# A helical minibinder against a folate-binding domain protein

The target was an aminomethyltransferase folate-binding domain-containing protein from Actinomycetota.

Target sequence: MSRAFLSPSRCDAGTLTSPLRRALEGANSAAVRDLSLEGVVEIRGDSDLVEVAEGEDLVRLSPQRGYIFTDGDPADVAERLRAGGVLAYDATGALAGMAIESEQVVRRLTDLDLDELPTSGPFAHVTAIVRRADDGWVEVYVQQEYGHYVAEAVVDALTGLDTSRGLTRGQTPDVSDPDGSPA

Starting design: GFDFMDFKDFKKMSSEELFSFLEEFVEKYPKYKELYDIFLEQDYDPDEIHLAAISFANYILIQYEFDKLQ

Backbone model:
Amino acid sequence: MSRAFLSPSRCDAGTLTSPLRRALEGANSAAVRDLSLEGVVEIRGDSDLVEVAEGEDLVRLSPQRGYIFTDGDPADVAERLRAGGVLAYDATGALAGMAIESEQVVRRLTDLDLDELPTSGPFAHVTAIVRRADDGWVEVYVQQEYGHYVAEAVVDALTGLDTSRGLTRGQTPDVSDPDGSPA
Amino acid sequence: GFDFMDFKDFKKMSSEELFSFLEEFVEKYPKYKELYDIFLEQDYDPDEIHLAAISFANYILIQYEFDKLQ
Repeated sequence: MSRAFLSPSRCDAGTLTSPLRRALEGANSAAVRDLSLEGVVEIRGDSDLVEVAEGEDLVRLSPQRGYIFTDGDPADVAERLRAGGVLAYDATGALAGMAIESEQVVRRLTDLDLDELPTSGPFAHVTAIVRRADDGWVEVYVQQEYGHYVAEAVVDALTGLDTSRGLTRGQTPDVSDPDGSPA
Repeated sequence: GFDFMDFKDFKKMSSEELFSFLEEFVEKYPKYKELYDIFLEQDYDPDEIHLAAISFANYILIQYEFDKLQ
């Protein structure tokens, strides 16, 4: 008797180290998380032909180009889309990604409307895909060759925010608004 | 041309094999040279560079596949 194994939504890196390890090294995991190697499908084709299934999230870079994020197997999603006439490739592992807890950090790096996510546009001067996770964190994805640069920009913004908070003399963290938990 | 390879295929290659692949690729298809130069400018640490190269190779080969259709 065999058991069906679900493929992960991201690449299995094995023992290999994340390309963002250095840039994110010292950052608090409660503030930023490494999402590199996210399971995605890159597509080309007419918007009308792209059928988005339950558990999938389509983000367009242009009318003819986009990415589908999935909790399932990206290879199966790509195959389904190709059967429906969409040019599609399993691009799992091709994007650098990170999740950011603080909207203050995000707003320092982009003018995108955070109430209209998912969207695409400039983030730290790089074209990015920006999504809202179920837990409220903001996810940012860029082409891998920009990953270090963007990750360093995020960490710099985190450091700037922490420095501003640390310079507020005479206050303790509990003076922070209890009902204003980090967003 | 180059046969399509996915992440799992590139993962079997060493860093040296990946960079040999990338150098050969951009030599044959110079339109991708600028993107490769941007990748090299990221100056990944030695422990990061293997997976970074896998990721970049996967991405650029997908772009090549789409570009062939135009």

The 70-residue binder rested mainly on its fourth helix, which ran from target Arg21 and Arg22, past the Gly93 loop, to the strands bearing Arg44 and Tyr89. Its third helix leaned against target Glu145 and His148.

All structures and outcomes here were computed, not measured. Each variant was made from, and compared with, the best design so far, called the reference.

## F39A/N58E

Binder Phe39, in helix 3, lay against target Glu145, while Asn58, in helix 4, grazed target Asp90 through Ala94. Following F39A/N58E, the binder was predicted to bind far more weakly. Glu58 hydrogen-bonded to the backbone of target Gly93 and Ala94, but Ala39 lost contact and the pose shifted. Removing the ring or partly burying a carboxylate may have outweighed the new bonds.

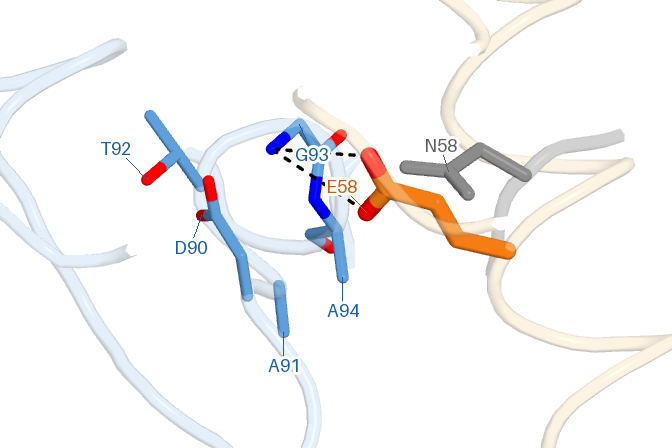
N58E beside target Asp90 through Ala94, with the old side chain gray, the new one orange and target residues blue. Dashes in these pictures mark polar contacts in a single prediction; only those that persist from model to model count as bonds in the text.

## D43G/S55N

Binder Asp43, in a loop, bonded through its backbone to target Arg22; Ser55, in helix 4, bonded to target Gly93 and Gln144. With D43G/S55N, modelled binding rose, and this variant became the reference.

Asn55 reached the backbone of target Thr17, while Gly43 only brushed target Arg22. The pose shifted, bringing binder Phe19 onto target Leu6 and Ser7. The longer amide, a more pliable loop or both may have allowed this seating.

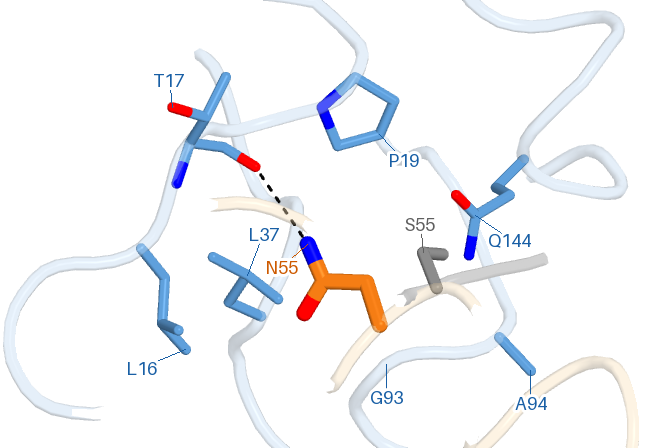
S55N among target Thr17, Gly93 and Gln144.

## F4Y/D6S

In the binder's N-terminal loop, Phe4 rested on target Tyr89 and Asp6 skimmed target Arg82 and Asp90. The F4Y/D6S mutations left predicted affinity about the same and were not kept. Tyr4 added a hydrogen bond to the backbone of target Asp90, a residue Ser6 also touched. The new bond may merely have replaced one to water.

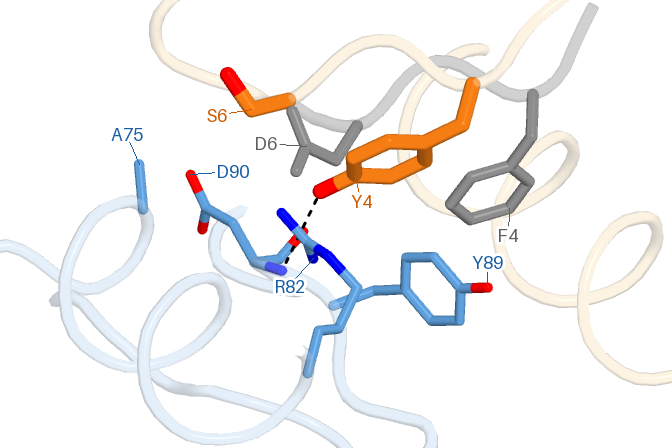
F4Y and D6S near target Tyr89 and Asp90.

## E27H/F66V

Binder Glu27, in helix 2, formed a salt bridge with target Arg3; Phe66, in helix 4, covered target Glu42, Arg44, Leu87 and Tyr89. All told, the E27H/F66V variant was computed to bind far more weakly. His27 made no lasting contact, and Val66 reached only target Tyr89. Valine was probably too small to span these strands, though the lost bridge could also have mattered.

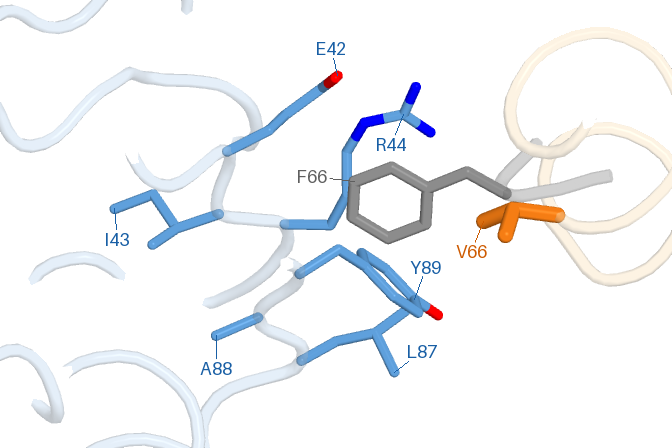
F66V facing target Glu42, Arg44, Leu87 and Tyr89.

## E23K/F39M

Binder Glu23, in helix 2, touched target Arg3, and Phe39 now sat on target Pro19. E23K/F39M greatly worsened predicted binding. The variant could not be placed reliably, so contacts offered no explanation. A positive charge near arginine and the loss of a ring against proline were both plausible costs.

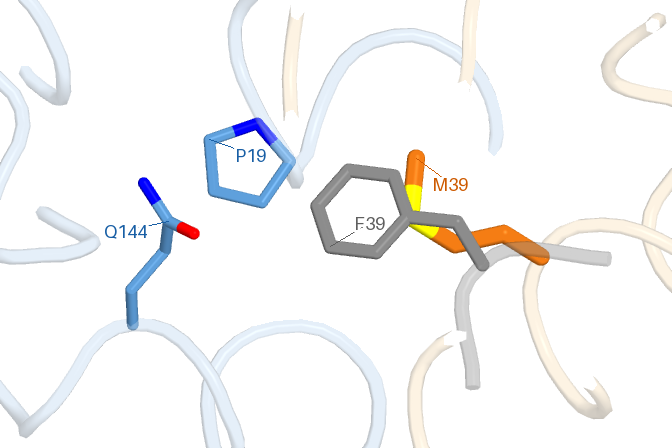
F39M with target Pro19 and Gln144.

## D6H/F66I

Binder Asp6 lay at the interface's edge, while Phe66 spanned the target's strands. For D6H/F66I, the prediction was strongly unfavorable. His6 gained a hydrogen bond to target Glu79, but Ile66 retained only target Arg44. As with valine, a branched aliphatic side chain seemed a poor substitute for the broad ring, although neither was tested alone.

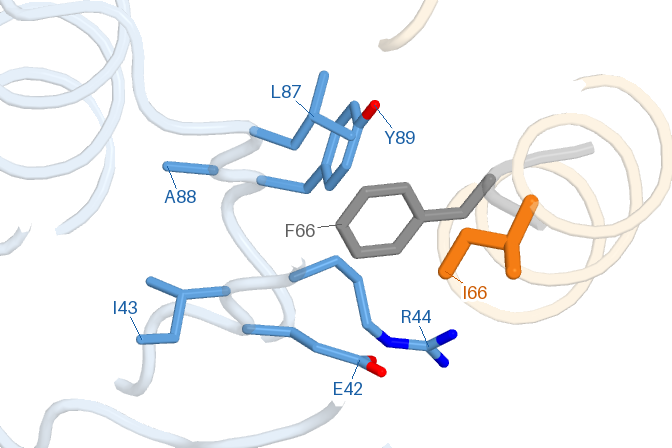
F66I opposite target Arg44, Leu87 and Tyr89.

## E27S/Y44F

Binder Glu27 paired with target Arg3, and loop residue Tyr44 hydrogen-bonded to the backbone of target Ser18, Pro19, Arg21 and Arg22. Following E27S/Y44F, the binder was expected to bind much more weakly. Phe44 lay against target Pro19 and Arg22 without those bonds, and Ser27 lost the salt bridge. The hydroxyl had probably satisfied backbone groups left open at the start of a target helix, but either loss could have been responsible.

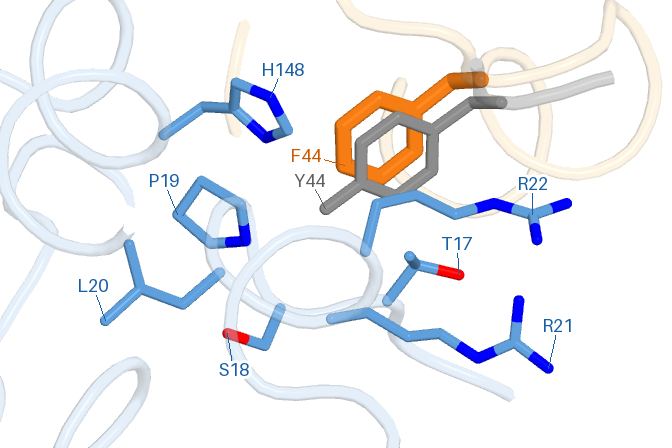
Y44F beside target Thr17 through Arg22.

## Y44E/D67E

Binder Tyr44 nestled against that same helix end, whereas Asp67, in helix 4, had no stable partner. With Y44E/D67E, modelled binding dropped steeply. No dependable pose emerged to show why. Glutamate might seem suited to the nearby target arginines, but it probably could not reproduce tyrosine's reach and packing.

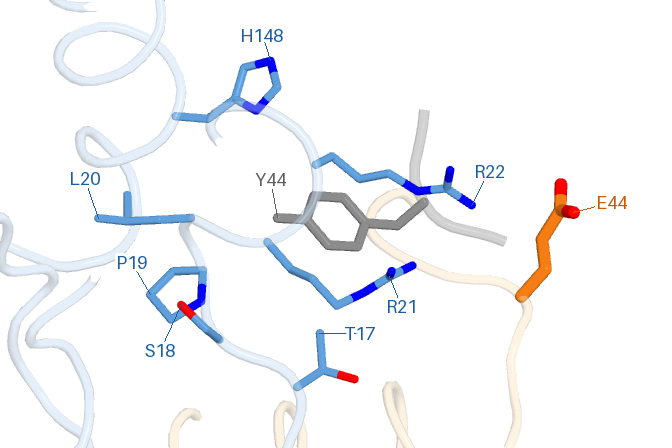
Y44E, overlaid on the reference pose, near target Thr17 through Arg22.

## E23D/L35K

Binder Glu23 contacted target Arg3, and Leu35, in helix 3, contacted target Glu145. The E23D/L35K mutations severely compromised predicted affinity. Both new residues formed salt bridges with those partners, yet the pose shifted and binder Phe19 left target Ser7 and Pro8. Ion pairs must pay for shedding water, and these may not have made up for the lost packing.

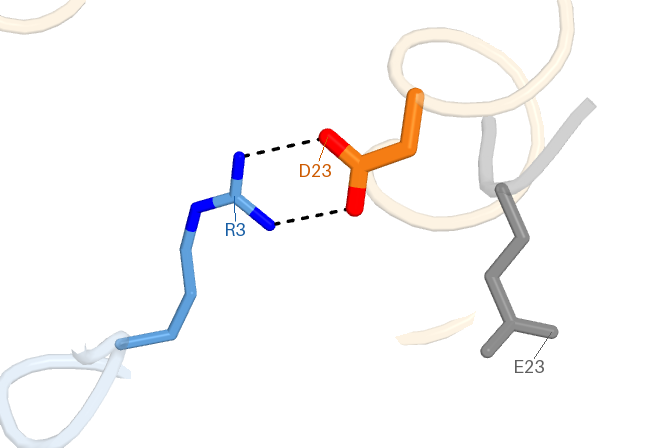
E23D beside target Arg3, with the old binder laid onto the new pose.

## K33L/Y59K

Binder Lys33, in helix 3, touched target Phe5; Tyr59, in helix 4, lay against target Ala94 and Gln143 through Glu145. All told, K33L/Y59K was predicted to bind far more weakly. The binder adopted a different pose, with Leu33 disengaged. Lys59 bonded to target Gln143 but sat near target Arg65, suggesting repulsion on top of lost aromatic packing.

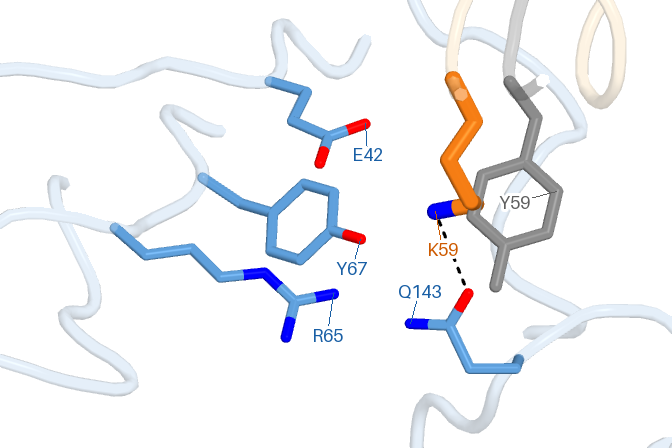
Y59K near target Arg65 and Gln143, with the old binder laid onto the new pose.

## E23R/L51I

Binder Glu23 adjoined target Arg3; Leu51, in helix 4, touched target Thr15 and shared a backbone hydrogen bond with target Thr17. E23R/L51I sharply worsened computed binding. In a shifted pose, Arg23 lost contact, and Ile51 touched target Thr17 without the bond. Charge repulsion at position 23 or branching close to the backbone at 51 could have been to blame.

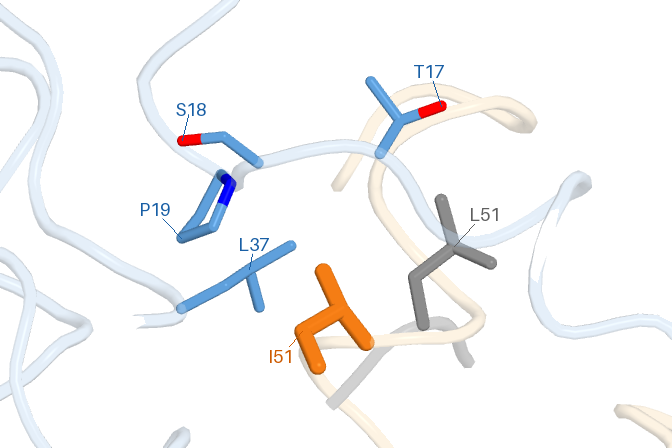
L51I near target Thr17 and Pro19, with the old binder laid onto the new pose.

## K31D/E48Y

Binder Lys31, in helix 3, bridged to target Glu145, and Glu48, in helix 4, to target Arg21 and Arg22. The prediction for K31D/E48Y was highly unfavorable. The variant's placement was too uncertain to read contacts from, but reversing one complementary charge and deleting another was a likely cause.

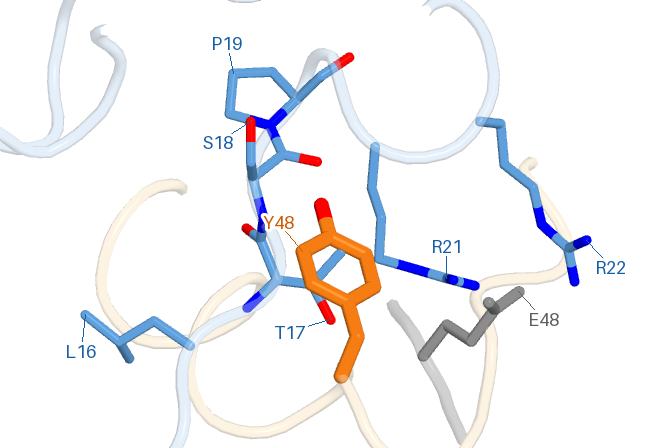
E48Y, overlaid on the reference pose, near target Thr17, Arg21 and Arg22.

## F4Y/I62V

Binder Phe4 met target Tyr89, and Ile62, in helix 4, met target Ala91. Following F4Y/I62V, the binder was predicted to bind more strongly, and it became the reference.

Val62 touched target Glu42 and Tyr89 as well as Ala91, while binder Tyr4 and the Phe7 backbone bonded to target Asp90. The smaller valine may have let the helix settle closer. F4Y had brought no gain alongside D6S, but I62V was never isolated, so the credit stayed with the pair.

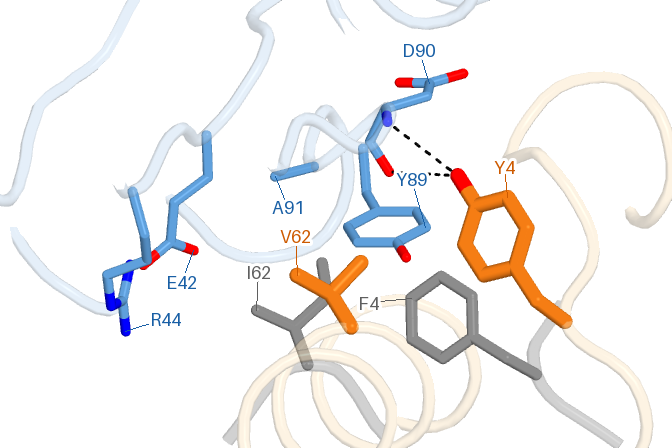
I62V and F4Y around target Glu42, Tyr89, Asp90 and Ala91.

## K11R/L51S

Binder Lys11, in helix 1, scarcely reached target Ala13, while Leu51 lay on target Thr15 and Thr17. With K11R/L51S, modelled binding fell a long way. Arg11 stayed peripheral; Ser51 hydrogen-bonded to target Thr17, but the backbone pairing disappeared. The pose shifted and binder Tyr4 lost its contacts, suggesting that leucine's bulk had helped seat the binder.

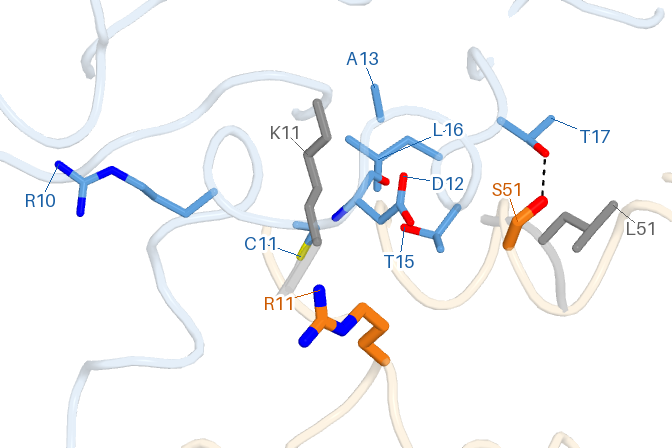
L51S and K11R along target Arg10 through Ala13 and Thr15 through Thr17.

## S15V/L35K

Binder Ser15, in helix 2, grazed target Cys11, and Leu35 leaned on target Glu145. The S15V/L35K mutations reduced predicted affinity. Val15 found no steady partner, and Lys35 again bridged to target Glu145 in a shifted pose, this time with binder Tyr4 losing its hydrogen bond. That recurrence hinted that the bridge pulled against a better seating.

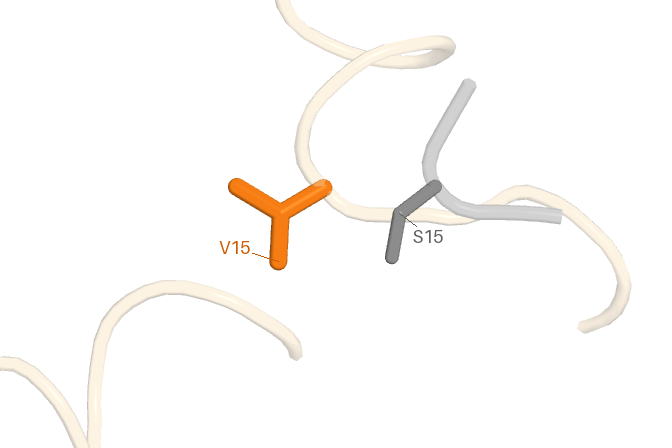
S15V, with the old binder laid onto the new pose and no target residue close enough to draw.

## What the target wanted from a binder

The best design carried F4Y/D43G/S55N/I62V and was predicted to bind far better than the start, with a confidently modelled interface.

Final design: GFDYMDFKDFKKMSSEELFSFLEEFVEKYPKYKELYDIFLEQGYDPDEIHLAAINFANYILVQYEFDKLQ

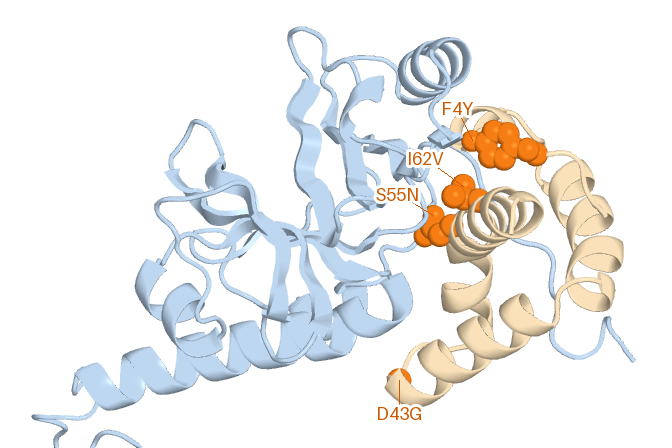
The final complex, with the target pale blue, the binder pale orange and side chains that differ from the start as orange spheres.

Because mutations came in pairs, preferences at single positions remained inferences. Along the binder's fourth helix, the predictions favored an acid at 48 for target Arg21 and Arg22, and leucine at 51 and asparagine at 55 for target Thr17. Farther along, they favored a neutral amide at 58, tyrosine at 59, compact valine at 62 and an aromatic ring at 66 across the target's strands.

Elsewhere in the binder, they favored Gly43 beside a hydroxyl-bearing Tyr44, aromatic rings at 4 and 39, glutamates at 23 and 27 facing target Arg3, and Lys31 and Leu35 facing target Glu145. They disfavored shrinking the aromatic anchors, reversing complementary charges and trading existing packing for a new salt bridge.